Designing a minibinder against RecR

The target was the bacterial recombination protein RecR.

Target sequence: MTDQADCINCNDPSRKMNIICVVETQQDVFYVEKSGYRGIYHVLDGLVSPLDGIGEDDLNINNLLNRLISVDEVILALPFSVEGEATSYLIKDKIKQFNVKISRPAKGLPAGIGIEYVDKFTLQNSFDERVEIDD

Starting binder sequence: NRKEELIKKYEKELKSFEKFEKSFEKAYKKAKKKGNEKKAKSLLKSYEIIVDIYFERLKRLLLEILEQ

Predicted starting complex, target first:
Amino acid sequence: MTDQADCINCNDPSRKMNIICVVETQQDVFYVEKSGYRGIYHVLDGLVSPLDGIGEDDLNINNLLNRLISVDEVILALPFSVEGEATSYLIKDKIKQFNVKISRPAKGLPAGIGIEYVDKFTLQNSFDERVEIDD
Amino acid sequence: NRKEELIKKYEKELKSFEKFEKSFEKAYKKAKKKGNEKKAKSLLKSYEIIVDIYFERLKRLLLEILEQ
């Protein structure tokens, strides 16, 4: 017996396979689902942290790069904390060589707060009005 | 009041930046001591990015304080 969470990446015909939402943790998938987002996910399982000695090579970024061949857009839904912003920048730098649109959820998320602390309506609006990232 | 709240946030962010700098110095020296040049270069790249982020956050807070 399967539940719906087990099939998010299991050929769900309602999922847009050309848009990837990058999140820090598996739990963030649950919160992003509340926004009405219907693409697929990539879970990093961490952020860059000089304090903890975690650099870009310690994160699940290589699997993301492998998935970009069939992808048109990458949404960086990482925390607006310093570590989240730095991680977003490093990912953007690594993937800018691919022909993909890079975006982030729109303003409305307080700085330094993770998406798990944002109400459903605010999160949905931030994804609906997401902003393309250049530079 | 609102101005005092913003000053508190500014001071908290500044303390966070100070702790970051000390932690970076420790991690960078450790990598150099071990001869791990790849790790040292990666840490320096991260440092430059994070410093820019801290300065933008501090600047934004300062401007908000001045507008009170």
């Amino acid at each position: 017996m399967t539940d719906q969470a087990d099939c998010i990446n299991c050929n769900d015909p309602s999922r847009k396979m050309n848009i990837i939402c990058v999140v820090e943790t598996q739990q963030d998938v649950f919160y992003v689902e509340k926004s009405g987002y219907r693409g697929i996910y990539h879970v990093l399982d961490g952020l860059v942290s000089p304090l903890d000695g975690i650099g870009e090579d310690d994160l699940n970024i290589n699997n993301l790069l492998n998935r970009l061949i069939s992808v048109d857009e990458v949404i960086l839904a990482l925390p607006f904390s310093v570590e989240g912003e730095a991680t977003s920048y490093l990912i953007k730098d690594k993937i800018k060589q691919f022909n993909v649109k890079i975006s982030r959820p729109a303003k409305g998320l307080p700085a330094g707060i993770g998406i798990e602390y944002v109400d459903k309506f605010t999160l949905q609006n931030s994804f609906d009005e997401r902003v393309e990232i250049d530079d | 009041n609102r101005k005092e709240e913003l000053i508190k946030k500014y001071e908290k962010e500044l303390k966070s930046f100070e702790k970051f700098e000390k932690s970076f110095e420790k991690a960078y020296k450790k990598a150099k001591k071990k001869g791990n040049e790849k790790k040292a270069k990666s840490l320096l790249k991260s440092y430059e990015i994070i410093v820019d982020i801290y300065f933008e956050r501090l600047k934004r807070l300062l401007l908000e304080i001045l507008e009170q």

Every structure and binding outcome described here is a computational prediction, and none comes from an experiment.

The first variant carried I53->Y + R57->N, and predicted affinity fell. On the binder's second helix, I53 had rested against the target's V82, E85 and A86, while R57 touched V82, hydrogen-bonded to the backbone of F80 and formed a salt bridge with E85. The variant could not be placed reliably on the target. Tyrosine may have been too bulky, or asparagine too short and uncharged, but the effects could not be separated.

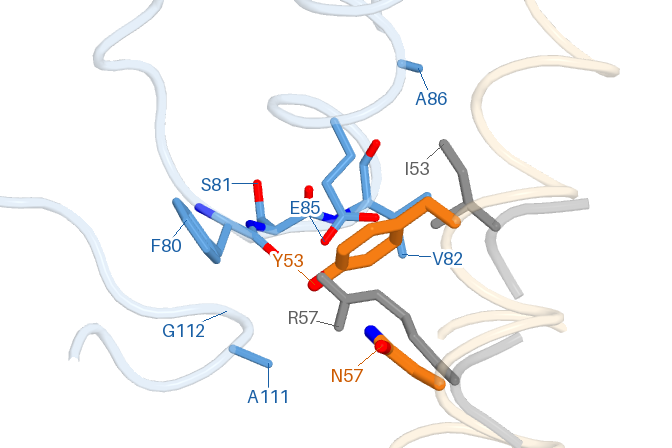
I53->Y + R57->N overlaid on the earlier pose near target F80, V82, E85 and A86, with old side chains gray, new ones orange and target residues blue. Dashes in these pictures mark polar contacts in a single prediction; the text follows the consensus of the predictions, so the two can differ.

L14->K, on the binder's first helix, came out behind the starting design in the prediction. L14 had made no consistent contact with the target, yet the variant had no dependable binding pose. The contacts did not explain this, though the leucine may have supported the binder's own fold.

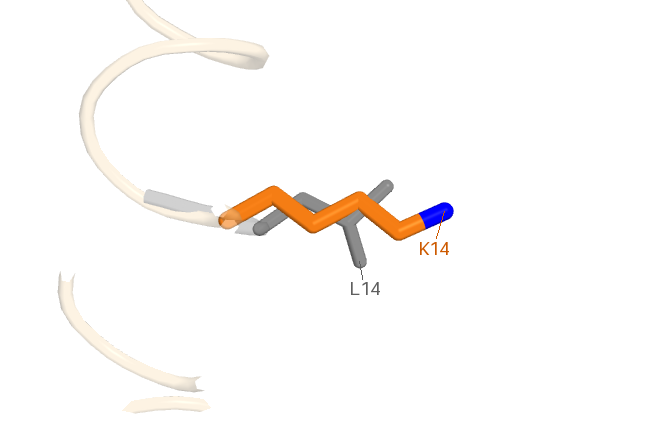
L14->K overlaid on the earlier pose, with no target residue near enough to draw.

R57->Q on its own lowered predicted affinity, and the pose was again uncertain. Glutamine can donate hydrogen bonds, but it is shorter than arginine and has no charge to pair with the target's E85. This suggested that the binder needed a long, positive side chain here.

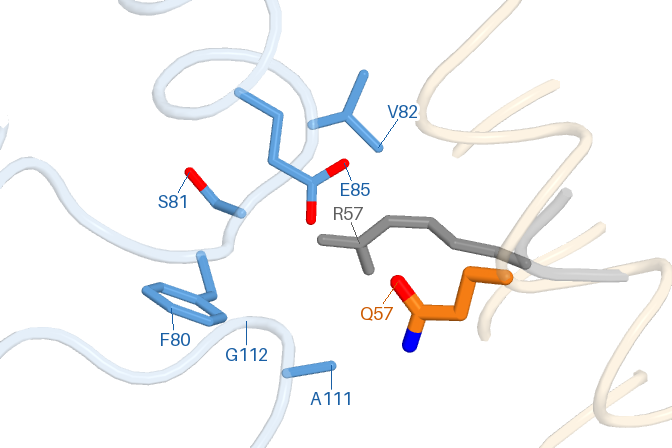
R57->Q overlaid on the earlier pose near target F80, V82 and E85.

With I49->N, the predicted effect was negative. The isoleucine, on the second helix, had covered A86, Y89 and L90, a hydrophobic patch on a target helix, and without it no reliable pose emerged. A polar amide probably suited that surface poorly, since it would give up water without finding good partners. The starting design remained the current lead.

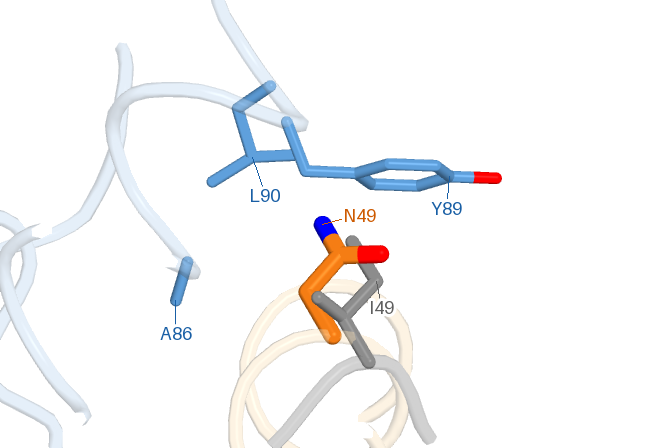
I49->N overlaid on the earlier pose beside target A86, Y89 and L90.

Next came A27->N + Y47->F, and predicted affinity rose. On the first helix, A27 had only grazed the target's P50, whereas N27 hydrogen-bonded to that residue's backbone and lay against G53. Loops often leave backbone groups exposed, which makes them good partners for a small amide. Position 47 had no consistent target contact before or after. Elsewhere, the binder's F20 gained contacts with target L51 and E83, and its K38 lost a salt bridge to target D57 while still touching it. The new hydrogen bond was a plausible cause, but neither mutation was tested alone. Both went into the current lead.

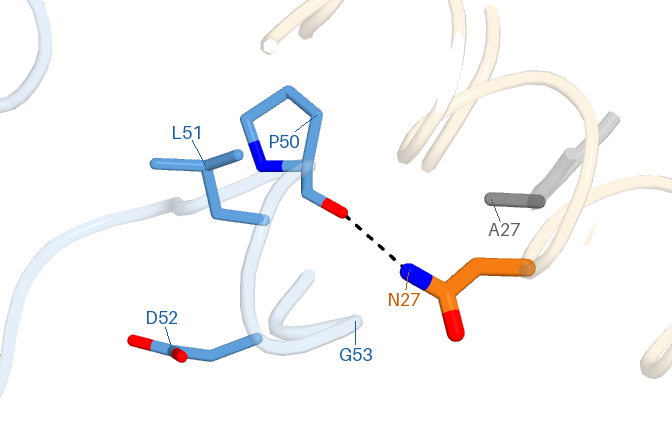
A27->N beside target P50, L51, D52 and G53.

S46->I was computed to be favorable and was carried forward too. From the second helix, serine had touched only the target's V48, while isoleucine also reached P50, G55 and L90, spanning the loop and the neighboring helix. Around it, the binder's N27 added a hydrogen bond to the backbone of L51, its S42 added one to E56, and its K38 recovered the salt bridge with D57, although its I53 lost touch with V82. A nonpolar side chain seemed to suit this largely hydrophobic site better than a hydroxyl.

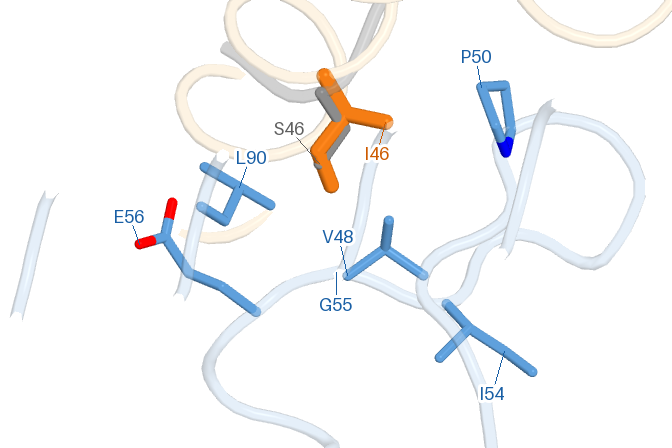
S46->I among target V48, P50, G55 and L90.

K45->R left predicted affinity about level with the current lead and was not kept. The lysine, on the second helix, had touched target L90 and formed a salt bridge with E56, while sitting near the target's like-charged K94. Arginine kept the L90 contact and paired with D93 instead, apparently trading one acidic partner for another.

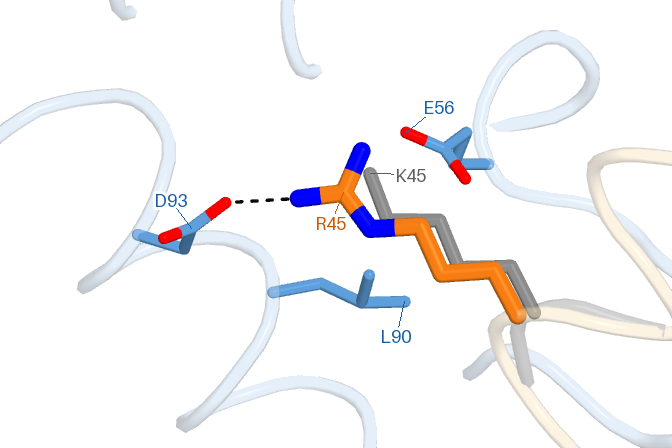
K45->R near target E56, L90 and D93.

For I53->H + R57->M, predicted affinity was far lower. In the current lead, I53 touched target E85 and A86, and R57 held the F80 backbone and the charge of E85. The variant had no trustworthy pose. Methionine could supply neither of arginine's polar interactions, consistent with the earlier replacements at 57, but histidine may have shared the blame.

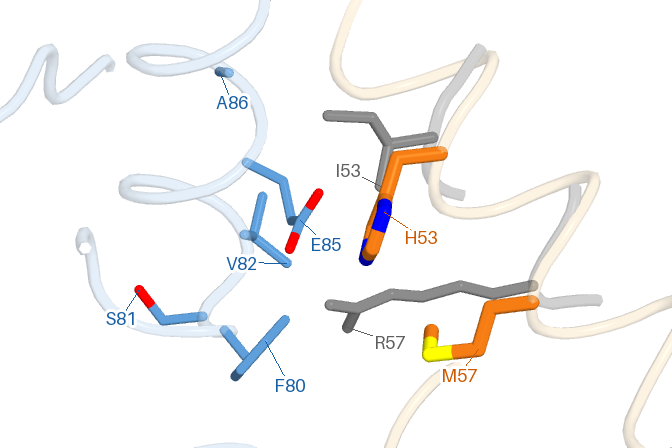
I53->H + R57->M near target F80, V82, E85 and A86.

F20->S + S42->K came out behind in the prediction. On the first helix, F20 had covered target P50, L51, V82 and E83, whereas serine just brushed P50. On the second, K42 exchanged serine's hydrogen bonds to target E56 for a salt bridge with D57, which the binder's K38 lost. The binder's N27 also lost its hold on L51 and G53. Reduced hydrophobic cover and disturbed loop contacts could each have contributed.

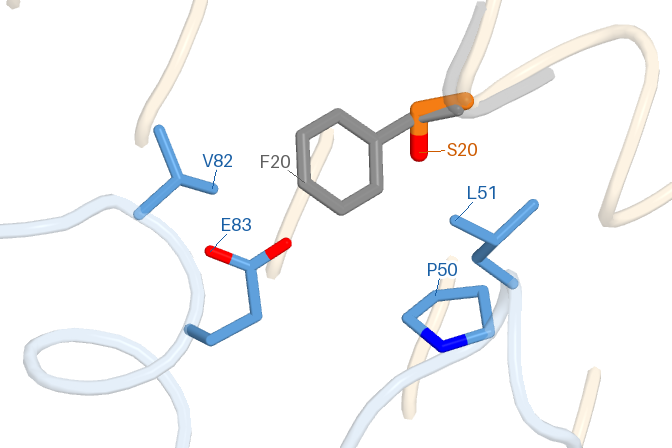
F20->S near target P50, L51, V82 and E83.

Predicted affinity fell sharply with I46->Q. Where isoleucine had nestled against target V48, P50, G55 and L90, glutamine made only glancing contact with V48, P50, I54, G55 and E56. The binder's K19 and F20 also lost contact with target L51, and F20 with V82. As with serine, a polar group seemed ill suited here, and this larger one may have unsettled the first helix's fit as well.

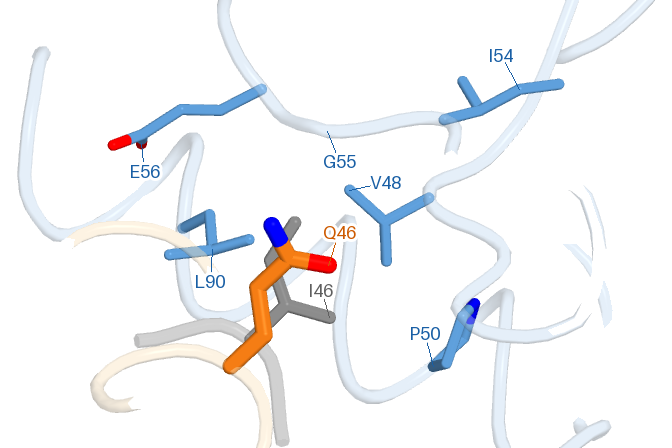
I46->Q among target V48, P50, G55, E56 and L90.

K39->Q made no clear difference in the prediction and was set aside. Glutamine, on the second helix, preserved lysine's hydrogen bond to the backbone of target G53 but lost the salt bridge with D58. That charge pair was probably worth little, as is common where water competes for both partners.

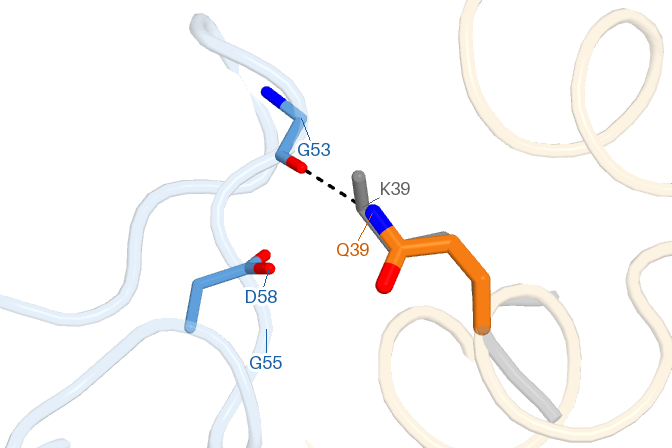
K39->Q near target G53, G55 and D58.

With F20->M, predicted affinity was higher, and the variant became the current lead. Methionine kept phenylalanine's contacts with target P50 and L51 and gave up V82 and E83. Meanwhile, the binder's F24 reached P50 and its I53 regained V82. A flexible side chain that was still hydrophobic, unlike the serine tried earlier, may have let its neighbors settle closer.

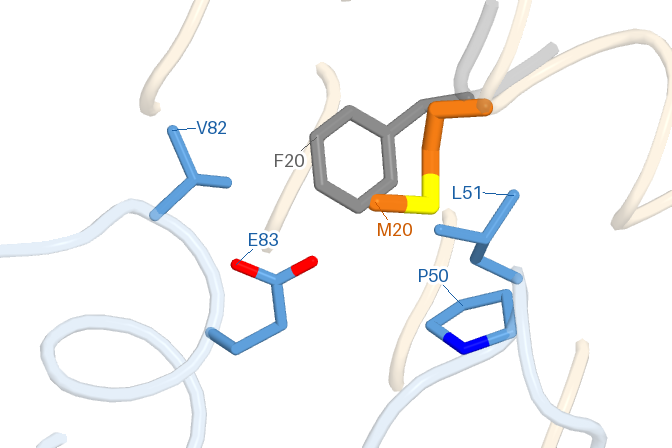
F20->M near target P50, L51, V82 and E83.

S42->F was computed to be unfavorable. Serine had hydrogen-bonded to both the backbone and the side chain of target E56, and phenylalanine replaced those bonds with contacts against V48, G55, E56 and L90. The binder also lost K45's salt bridge to E56, I46's contact with G55 and K38's close packing against D57. The ring touched more of the target, but probably crowded its neighbors while leaving E56 short of polar partners.

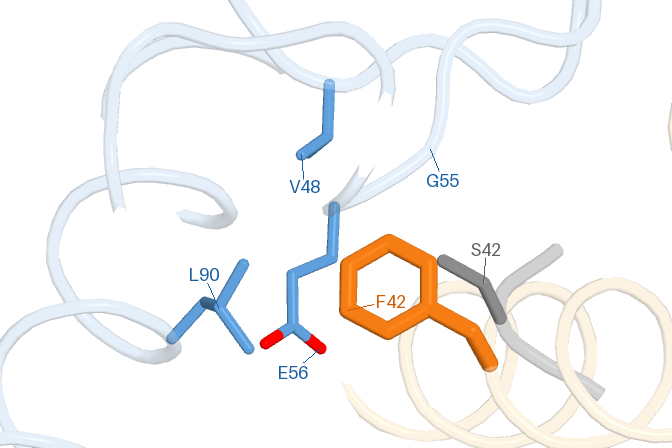
S42->F near target V48, G55, E56 and L90.

K45->R was tried again on the newer lead, and predicted affinity held roughly steady. Here lysine had formed salt bridges with both target E56 and D93, while arginine kept only D93, and both touched L90. Either long, positive side chain seemed adequate, and lysine stayed.

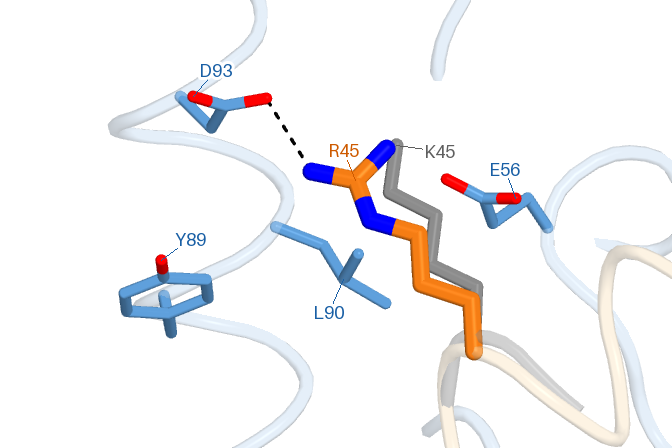
K45->R near target E56, Y89, L90 and D93.

I46->A came out about even in the prediction and was not adopted. Alanine still touched target V48 and P50 but no longer reached G55 or L90. The binder's F47 gained contact with P50, perhaps compensating, while a few others were lost, including M20's with target L51. Set beside serine and glutamine, this suggested that being nonpolar mattered more at 46 than being large.

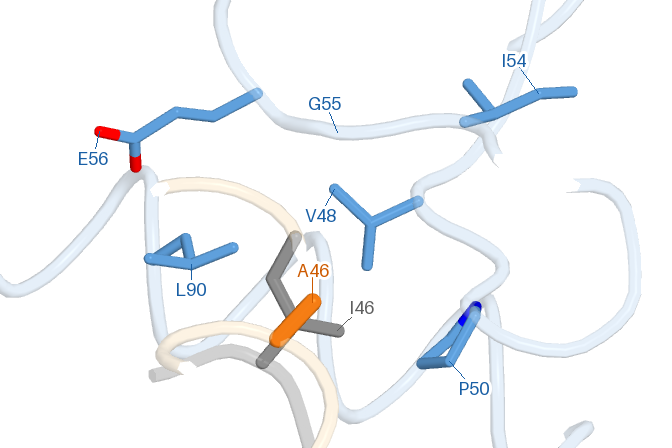
I46->A among target V48, P50, G55 and L90.

The predicted effect of I50->E was positive, and it joined the current lead. On the second helix, glutamate kept isoleucine's contacts with target P50, V82 and A86, presumably through the carbons of its side chain, and the binder's F47 came against P50. Yet it also put a negative charge near the target's E83, which would normally be a cost. The contacts did not fully explain the gain.

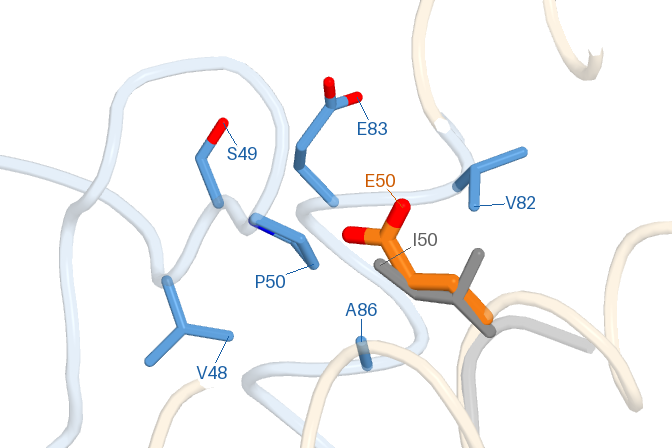
I50->E near target P50, V82, E83 and A86.

N27->R made predicted affinity fall steeply. Asparagine had hydrogen-bonded to the backbones of target P50 and L51 and lain against G53, whereas the arginine variant could not be positioned with any certainty. Arginine donates hydrogen bonds too, but was probably too long for a spot where the first helix ran so close to the loop.

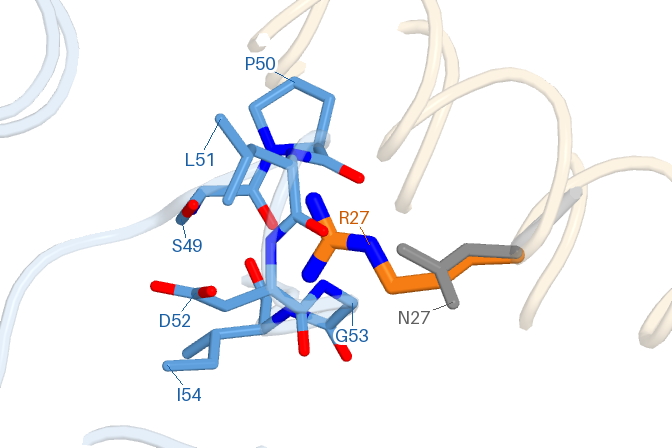
N27->R overlaid on the earlier pose beside target P50, L51, D52 and G53.

E50->D came out far behind in the prediction, with no dependable pose. Glutamate had lain against target P50, V82 and A86, and aspartate offered the same charge on a chain one carbon shorter. It may have held that charge against the hydrophobic surface, which isoleucine and glutamate could both meet with carbon. Aspartate is also less comfortable in a helix.

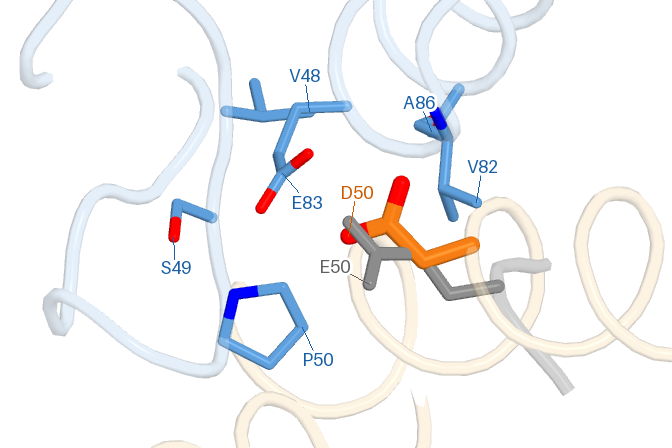
E50->D overlaid on the earlier pose near target P50, V82, E83 and A86.

The best design overall carried F20->M + A27->N + S46->I + Y47->F + I50->E. Its predicted affinity was far higher than at the start, and its interface was modelled with confidence.

Final binder sequence: NRKEELIKKYEKELKSFEKMEKSFEKNYKKAKKKGNEKKAKSLLKIFEIEVDIYFERLKRLLLEILEQ

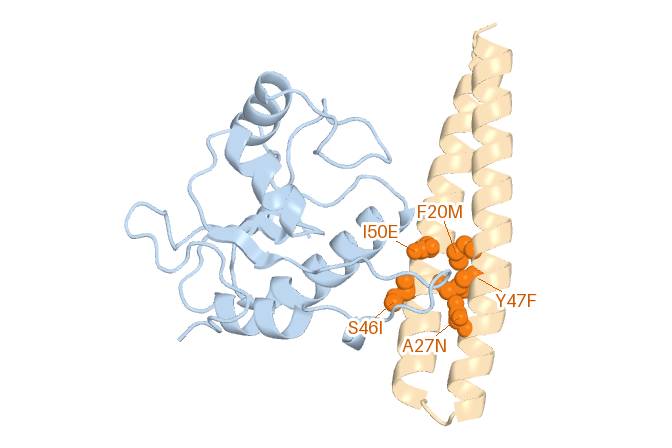
The final complex, with the target pale blue, the binder pale orange and the side chains that differ from the start as orange spheres.

The predictions favored a binder that gripped the target's loop from V48 to G55 together with the surface from F80 to L90. At the loop, they favored a flexible hydrophobic residue at binder position 20, a compact hydrogen bonder such as asparagine at 27, and a nonpolar residue, large or small, at 46. Just beyond it, serine at 42 suited target E56. On the other surface, they favored hydrophobic I49 against target A86, Y89 and L90, and R57 reaching the F80 backbone and E85. Between these, I53 covered V82 and A86, though it was never changed alone. At 50, glutamate was preferred to isoleucine, for reasons that remained unclear.

The predictions tolerated arginine at binder position 45 and glutamine at 39. They disfavored polar side chains at 46 and 49, arginine at 27, an aromatic ring at 42, aspartate at 50 and the loss of arginine at 57, as well as lysine at 14, even though that position lay away from the target.